# Fitting a minibinder to the UPF0102 protein EYR95_09765

A tryptophan on a helix is the landmark of this site on EYR95_09765, a UPF0102 protein from Cyanophyceae. Around it lie aromatic and aliphatic side chains from the strands, along with loops that mix polar and nonpolar residues.

Target sequence: MTKGYSPSHDRHSKAHPSRNTLGTLGEDLVAQWLRGSRVRVLHQRWRCRLGELDIVAGFPATAQQAKILAFVEVKTRSRGNWDDDGRGALSAAKCQRLQKAASLFLSRFPQYAELPCRFDLALVRCQSLPNRGLREPINTKLPDMIAIGQPVIVNHVQLTLQEYLVSILD

Starting minibinder, 79 residues: SESEELKAQLKEVEELFPKVDKALREARKKNPDKAEAFDAIEKQLSSMREEVAGGVTSSEAINIGIQLEMILNKLEGAI

Predicted starting complex, target first:
């Protein structure tokens, strides 16, 4: 059992060598926000031949809904507001790729196959900060508690999870 | 019926708001160093109340309920 993961599975769920990509920071912010809400982050940046799933998350059962598997797409951008409710950020082609990647994920991880599934969208704003004016050492860790609308600073980047949109591919 | 479904969803949302308010007060007492996060949560709650008051679809009410549950879970973990 101590050898139950493949090394590629572990590396897929951990930070990649591209440490400075704004997309990676946005995905890490959303993953941390999910964990702080008792949501189990099962995979980050899961890749297959049909595409990539940014976050695969297990939402616990509540009085209002059963336990659910969510495929969370993270969109990070540095300027402007999201048009409409943010759903216009995903093309029909991207939605088809997400659905195909999710199907392959479930075929490879049958322990999740009985869960109802949904697709969620997280919208992250980022802003690079100048090195001048920083009085503290560079913060390299996200805080334990992250709230929607709260700016946080990591690696000279200010990140804000602006919206989390549930069930976007109905 | 969609009107009955919306009514039930709004009732559940309205019951969650006071639970979240209470959890926010308790989490603030336990965590004076996290005021920025709690201020953001308070703003989010105010925005959600305004959305509900202005009228929402069934889909929007479901989303608000899920968001309130996530906030409640976060706050209870901080108490």
């Amino acid at each position: 059992m101590t050898k139950g993961y493949s090394p590629s599975h572990d590396r897929h769920s951990k930070a990649h060598p591209s440490r400075n990509t704004l997309g990676t920071l946005g995905e890490d912010l959303v993953a941390q926000w999910l964990r702080g809400s008792r949501v189990r982050v099962l995979h980050q940046r899961w890749r297959c031949r049909l595409g990539e799933l940014d976050i695969v998350a297990g939402f616990p059962a509540t009085a209002q809904q059963a336990k659910i598997l969510a495929f969370v797409e993270v969109k990070t951008r540095s300027r402007g507001n999201w048009d409409d409710d943010g759903r216009g950020a995903l093309s029909a082609a991207k939605c088809q790729r997400l659905q195909k990647a999710a199907s392959l994920f479930l075929s490879r991880f049958p322990q999740y196959a009985e869960l109802p599934c949904r697709f969620d969208l997280a919208l992250v704003r980022c802003q690079s900060l100048p090195n001048r004016g920083l009085r503290e050492p560079i913060n390299t860790k996200l805080p334990d508690m992250i709230a929607i609308g709260q700016p946080v600073i990591v690696n000279h980047v200010q990140l804000t999870l602006q919206e989390y949109l549930v069930s976007i591919l109905d | 019926s969609e009107s009955e479904e919306l009514k039930a969803q709004l009732k559940e949302v309205e019951e969650l708001f006071p639970k979240v308010d209470k959890a926010l007060r308790e989490a603030r007492k336990k965590n004076p160093d996290k005021a920025e996060a709690f201020d953001a949560i308070e703003k989010q709650l105010s925005s959600m109340r305004e959305e509900v008051a202005g009228g929402v679809t069934s889909s929007e009410a479901i989303n608000i309920g899920i968001q309130l549950e996530m906030i409640l879970n976060k706050l209870e973990g901080a108490i």

Every structure and every effect on binding described here is predicted by computation, and none is measured.

At the start, the binder's third helix lies against that tryptophan, target Trp33, and against target Ser37, Phe59, Tyr164 and Val166. Its second helix follows the target loop from Met145 to Gln150, and its first reaches target Gln64. All mutations are in the binder, and each variant is built from and compared with the best design so far.

## p.Val20Thr and p.Ala37Pro

Q: Does a variant with p.Val20Thr and p.Ala37Pro gain or lose affinity?

A: It loses a great deal of predicted affinity. Binder Val20, in helix 1, has no lasting target contact, while Ala37, in helix 2, rests on target Met145. The variant cannot be placed reliably on the target, so contacts do not explain the loss, and neither mutation can be blamed alone.

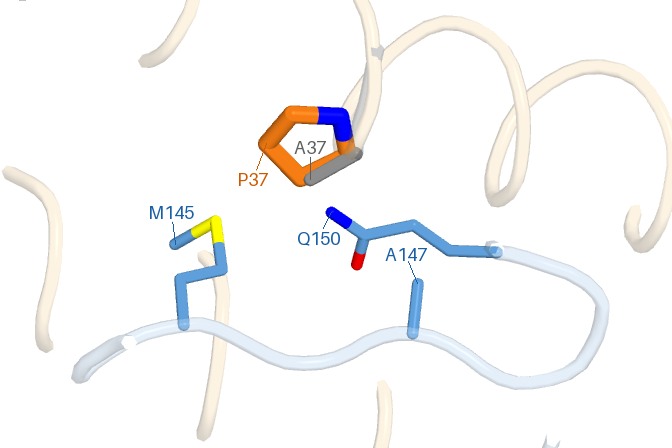
Binder p.Ala37Pro, laid onto the earlier design's pose, with the old side chain grey, the new one orange, and target Met145, Ala147 and Gln150 blue. These views use one predicted model apiece and draw its polar contacts as dashes; only those that persist from model to model count as bonds in the text.

## p.Asn73Gln

Q: Is p.Asn73Gln a good idea or a bad idea for binding?

A: A bad idea; predicted binding drops sharply. Binder Asn73, in helix 3, lies against target Ser37 and Arg38. Glutamine carries the same amide one carbon farther out, but the variant's placement is too uncertain to show why that matters.

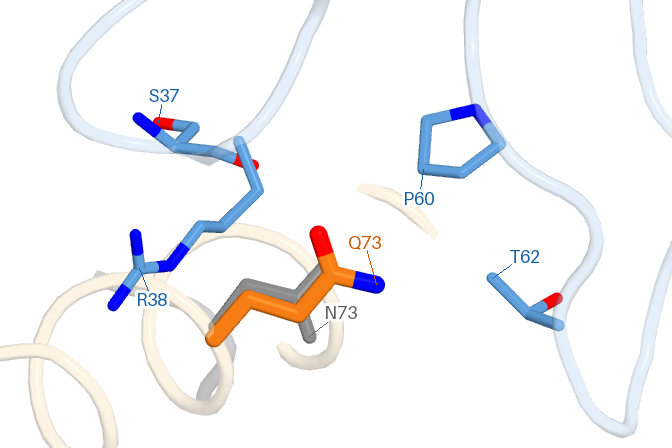
Binder p.Asn73Gln with target Ser37, Arg38, Pro60 and Thr62.

## p.Asn63Phe

Q: Does p.Asn63Phe make a better, worse or equivalent binder?

A: A far worse binder, by prediction. Binder Asn63, in helix 3, touches Val166 on a target strand. A rigid aromatic ring may be hard to accommodate there, though no dependable model of the complex confirms this.

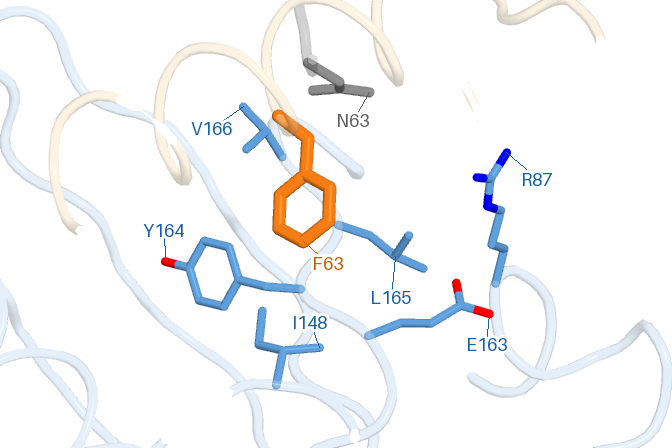
Binder p.Asn63Phe with target residues including Tyr164, Leu165 and Val166.

## p.Asn73Ser and p.Ala78Trp

Q: True or false: p.Asn73Ser with p.Ala78Trp costs the binder some binding.

A: True; predicted binding is lost. In helix 3, serine shortens the side chain facing target Ser37 and Arg38, while bulky tryptophan replaces an alanine that grazes target Met145. The new contacts are uncertain, and the two effects cannot be separated.

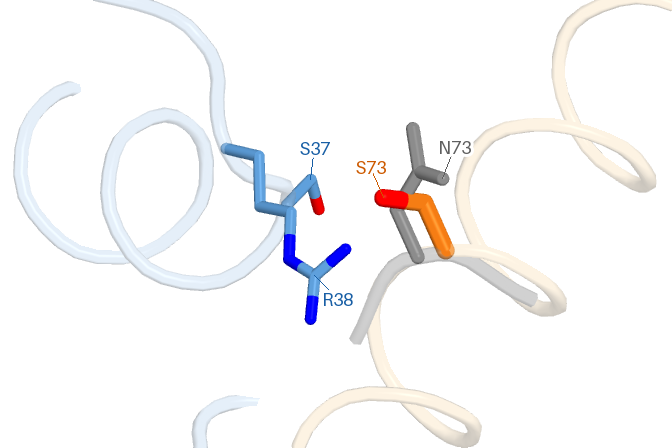
Binder p.Asn73Ser with target Ser37 and Arg38.

## p.Lys74Gln

Q: What verdict would you give p.Lys74Gln?

A: Highly favourable; predicted binding rises greatly. Binder Lys74, in helix 3, hydrogen-bonds to target Ser37 and the backbone of Trp33 and Ile146, and touches Gly36 and Met145. Glutamine keeps that packing and the Ile146 bond, while binder Asn73 gains a hydrogen bond to the backbone of target Ser37. A neutral amide plausibly costs less to shield from water than a charged amine. This mutation is carried forward.

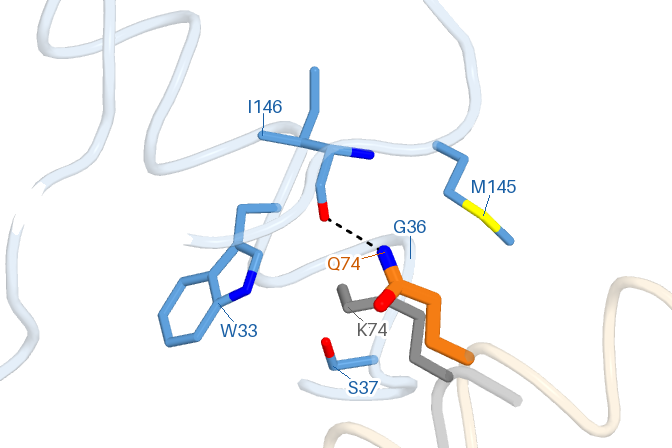
Binder p.Lys74Gln with target Trp33, Gly36, Ser37, Met145 and Ile146.

## p.Gln44Val and p.Asn63Pro

Q: Is affinity gained or lost with p.Gln44Val and p.Asn63Pro?

A: Neither gain nor loss is predicted. Binder position 44, in helix 2, still meets target Ile148, and position 63 still meets target Val166. Compact nonpolar residues apparently supply this packing as well as the amides do. Neither mutation is kept.

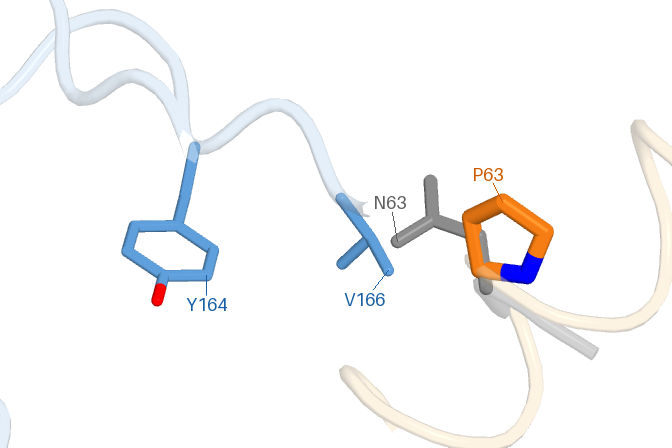
Binder p.Asn63Pro with target Tyr164 and Val166.

## p.Glu76Lys

Q: How about p.Glu76Lys: good idea or bad?

A: Neither, really; computed binding holds steady. Binder Glu76, in helix 3, forms a salt bridge with target Arg38, whereas lysine reverses the charge and finds no lasting partner. The bridge seems to contribute little, as is common when water competes for the charges. Glu76 stays.

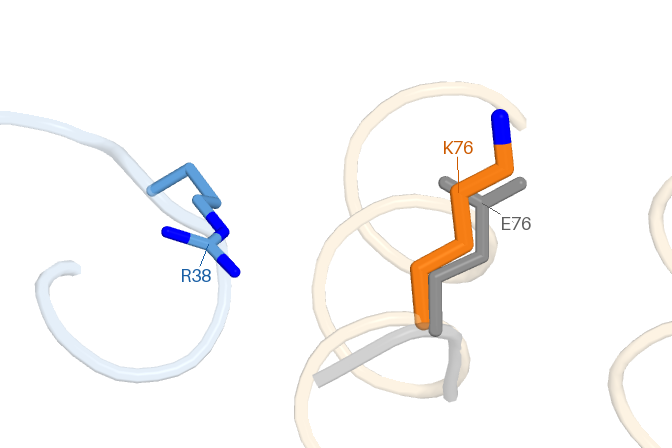
Binder p.Glu76Lys with target Arg38.

## p.Ile41Val

Q: Evaluate p.Ile41Val: better binder, worse binder or equivalent?

A: A worse binder is predicted. Binder Ile41, in helix 2, sits against target Ala147. Valine, one carbon smaller, only brushes Ala147 and Met145. Because the target's alanine projects so little, the binder probably has to supply the reach. Ile41 stays.

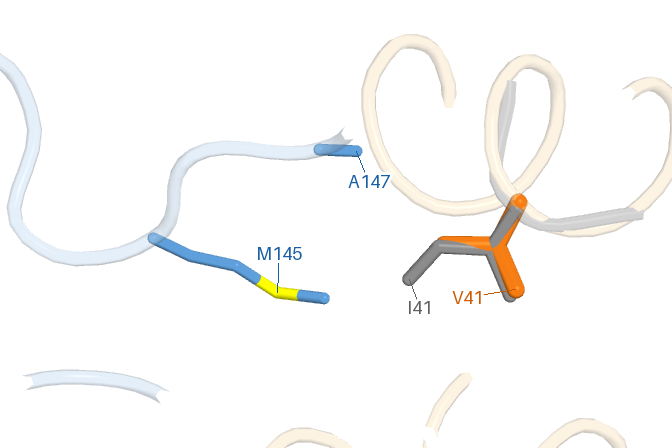
Binder p.Ile41Val with target Met145 and Ala147.

## p.Asn63Gln and p.Gln67Leu

Q: True or false: p.Asn63Gln with p.Gln67Leu weakens binding.

A: False; the variant gains predicted binding. Binder Gln63 keeps the contact with target Val166 and adds a hydrogen bond to its backbone. One helical turn along, Leu67 gives up glutamine's bond to the backbone of target Tyr164 and instead nestles against Trp33 and Tyr164.

The longer amide seems to reach the strand better, and leucine suits aromatic neighbours, but either or both could account for the gain. Both join Gln74 in the best design so far.

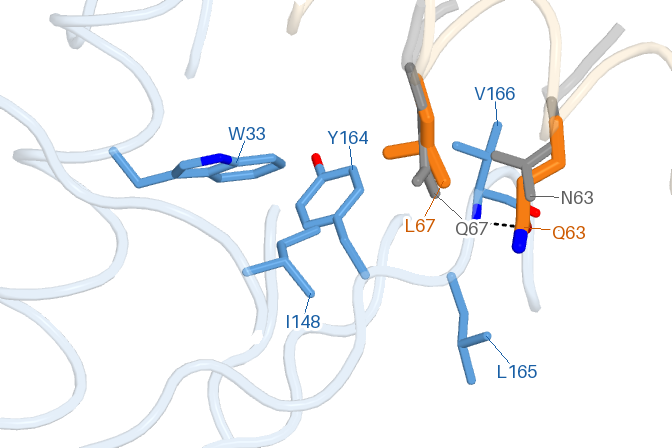
Binder p.Asn63Gln and p.Gln67Leu with target residues including Trp33, Tyr164 and Val166.

## p.Ala37Ile

Q: What is your verdict on p.Ala37Ile?

A: Neutral; modelled binding is flat. Isoleucine leans on target Met145 just as binder Ala37 does. The extra nonpolar bulk finds no new partner, which may be why it adds nothing, and it is not kept.

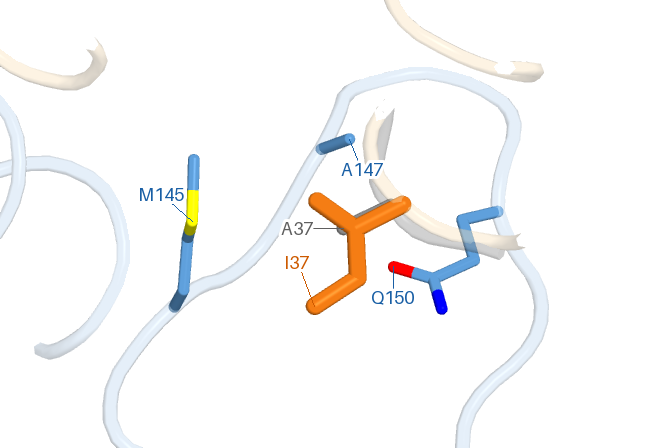
Binder p.Ala37Ile with target Met145, Ala147 and Gln150.

## p.Ala37Pro and p.Ser59Lys

Q: Do p.Ala37Pro and p.Ser59Lys together raise or lower affinity?

A: Neither; predicted affinity is about the same. Binder Pro37 keeps the contact with target Met145 and also reaches Gln150. In helix 3, Lys59 hydrogen-bonds to the backbone of target Ser167, where the original serine has no regular partner. Neither is kept.

Proline is tolerated here, perhaps because it sits near the start of its helix. That casts suspicion on p.Val20Thr in the earlier pairing, although the designs differ elsewhere too.

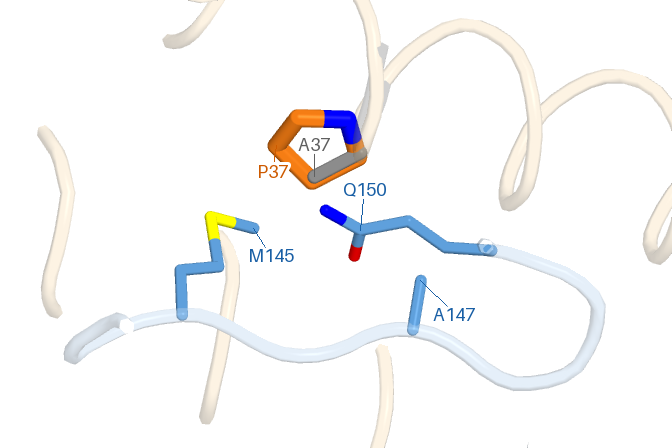
Binder p.Ala37Pro with target Met145, Ala147 and Gln150.

## p.Glu36Asp and p.Ala40Gln

Q: Is pairing p.Glu36Asp with p.Ala40Gln a good idea or a bad one?

A: Neither; binding is expected to hold steady. In helix 2, either acid at position 36 only skims target Gln150. Binder Gln40 extends alanine's contact with Gln150 to target Gly149, and binder Gln63 gains a hydrogen bond to the backbone of target Tyr164. These additions bring no evident benefit, and the pair is set aside.

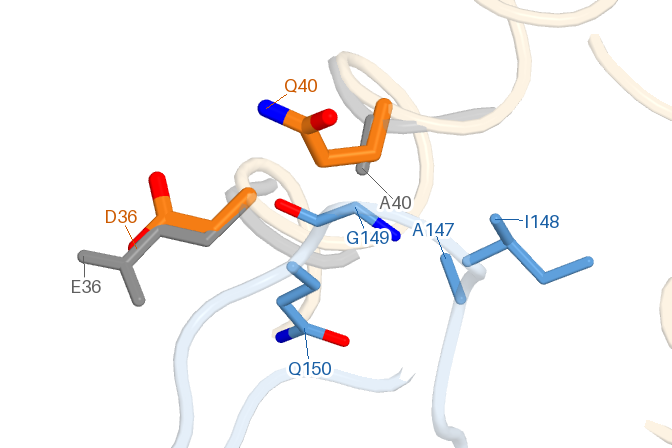
Binder p.Ala40Gln and p.Glu36Asp with target Ala147, Ile148, Gly149 and Gln150.

## p.Glu69Gln

Q: Is the p.Glu69Gln binder better, worse or equivalent?

A: Equivalent, as modelled. Binder position 69, in helix 3, lies against target Thr62 with either residue. The two are similar in shape, so the contact appears not to need the charge. Glu69 stays.

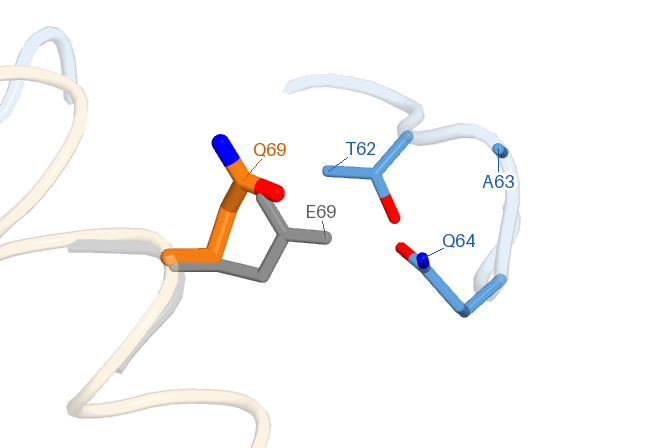
Binder p.Glu69Gln with target Thr62, Ala63 and Gln64.

## p.Ile66Thr

Q: True or false: p.Ile66Thr sacrifices some binding.

A: False; predicted binding is retained. Binder Ile66, in helix 3, touches target Gln65 and Val166. Threonine keeps only Val166, while binder Gln63 gains a hydrogen bond to the backbone of target Tyr164. Threonine's branched shape may preserve enough packing, but with no gain, Ile66 stays.

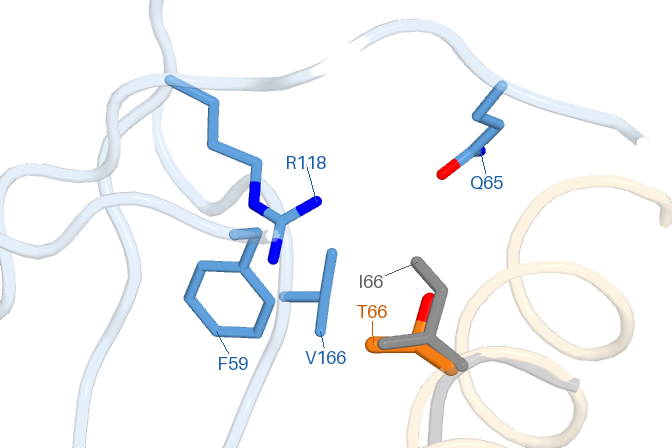
Binder p.Ile66Thr with target Phe59, Gln65, Arg118 and Val166.

## p.Glu36Asp and p.Ala78Arg

Q: What verdict does p.Glu36Asp with p.Ala78Arg earn?

A: Neutral; computed binding is flat. Binder position 36, in helix 2, still only skims target Gln150. Where binder Ala78, in helix 3, grazes target Met145, arginine settles against it and forms a salt bridge with target Asp144. Binder Lys34 also gains a bridge to that aspartate. Removing water from these charges may offset their attraction. Neither mutation is kept.

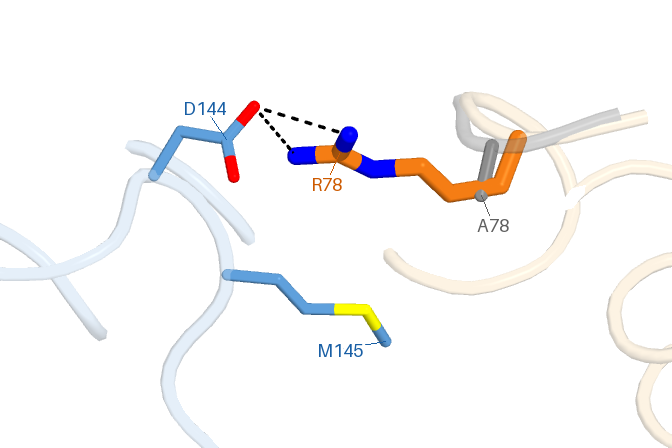
Binder p.Ala78Arg with target Asp144 and Met145.

## p.Met70Tyr

Q: Does the p.Met70Tyr variant gain or lose affinity?

A: It loses predicted affinity, and by a wide margin. Binder Met70, in helix 3, fits against target Trp33, Ser37 and Phe59. Tyrosine keeps these partners, adds target Val39 and hydrogen-bonds to Arg118, and binder Gln63 gains a bond to the backbone of target Tyr164.

The contacts alone do not explain the loss. Possibly a rigid ring strains a space that flexible methionine fills comfortably, or its hydroxyl is costly to bury. Met70 stays.

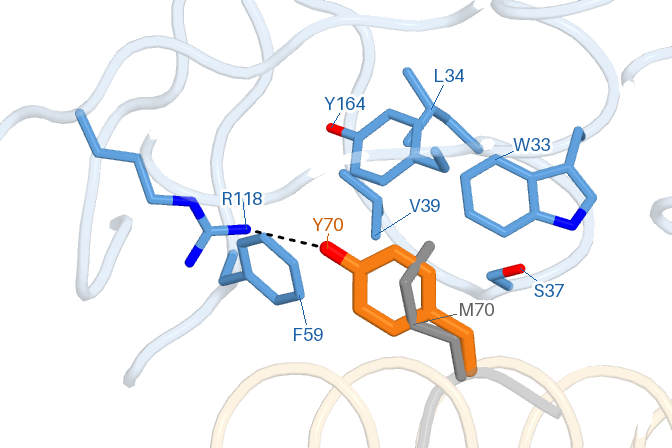
Binder p.Met70Tyr with target residues including Trp33, Ser37, Val39, Phe59 and Arg118.

## p.Gln9Thr and p.Leu16Tyr

Q: Good idea or bad: p.Gln9Thr with p.Leu16Tyr?

A: Neither, really; predicted binding is steady. In helix 1, position 9 loses its faint contact with target Gln64, and Tyr16 only brushes that residue where leucine rests against it. This edge of the interface seems to matter little, and the pair is set aside.

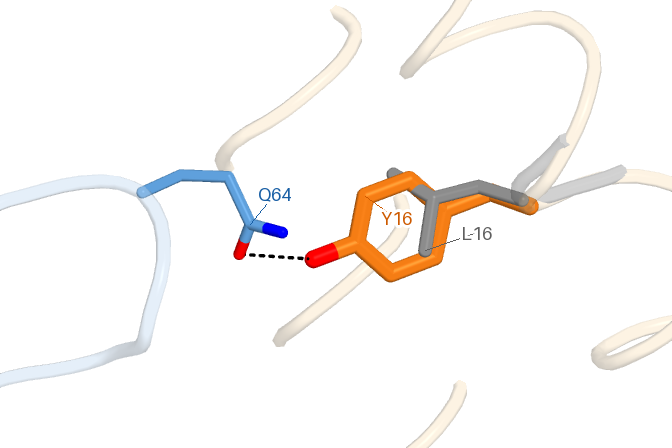
Binder p.Leu16Tyr with target Gln64.

## p.Asn73Tyr

Q: Evaluate p.Asn73Tyr: better, worse or equivalent?

A: Equivalent in predicted binding. Tyrosine loses the hydrogen bond from binder Asn73 to the backbone of target Ser37, but covers target Gly36 as well as Ser37 and Arg38. Broader packing may compensate, and size alone evidently cannot explain the earlier loss with glutamine. Asn73 stays.

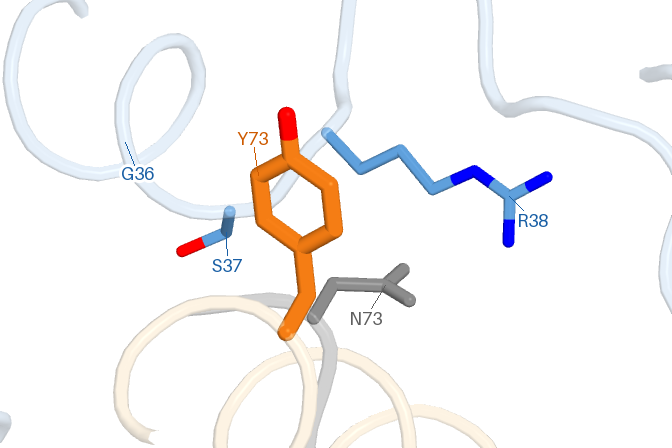
Binder p.Asn73Tyr with target Gly36, Ser37 and Arg38.

## What this target wants from a binder

The best design overall carries p.Asn63Gln, p.Gln67Leu and p.Lys74Gln. It is predicted to bind far better than the start, with a confidently modelled interface.

Final sequence: SESEELKAQLKEVEELFPKVDKALREARKKNPDKAEAFDAIEKQLSSMREEVAGGVTSSEAIQIGILLEMILNQLEGAI

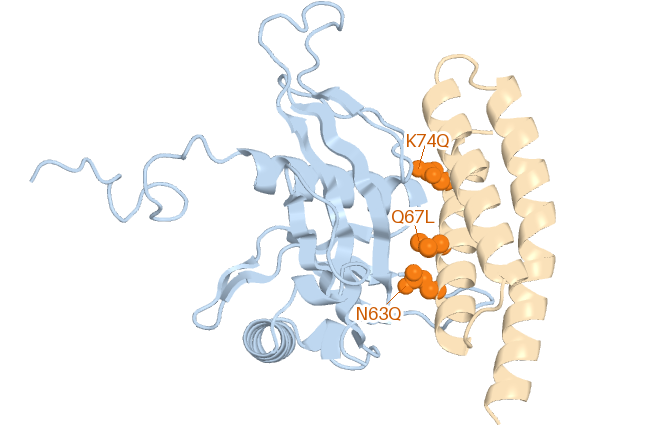
The whole final complex, with the target pale blue, the binder pale orange and the side chains changed from the start as orange spheres.

The predictions favour an interface carried by binder helix 3, with nonpolar Leu67 and Met70 against the aromatic patch of target Trp33, Phe59 and Tyr164. On either side they favour neutral amides that reach the target backbone: binder Gln63 at Val166 and binder Gln74 at Ile146. Only the gain from Gln74 is isolated, since Gln63 and Leu67 arrive together. In helix 2, position 41 appears to need isoleucine's reach towards target Ala147.

The predictions argue against phenylalanine at binder position 63, tyrosine at 70, lysine at 74 and valine at 41. At 73, asparagine is a sound choice and tyrosine is tolerated, while glutamine fares badly in the starting design. Extra contacts and salt bridges around the rim leave predicted binding about the same, so the fit of the central side chains deserves attention first.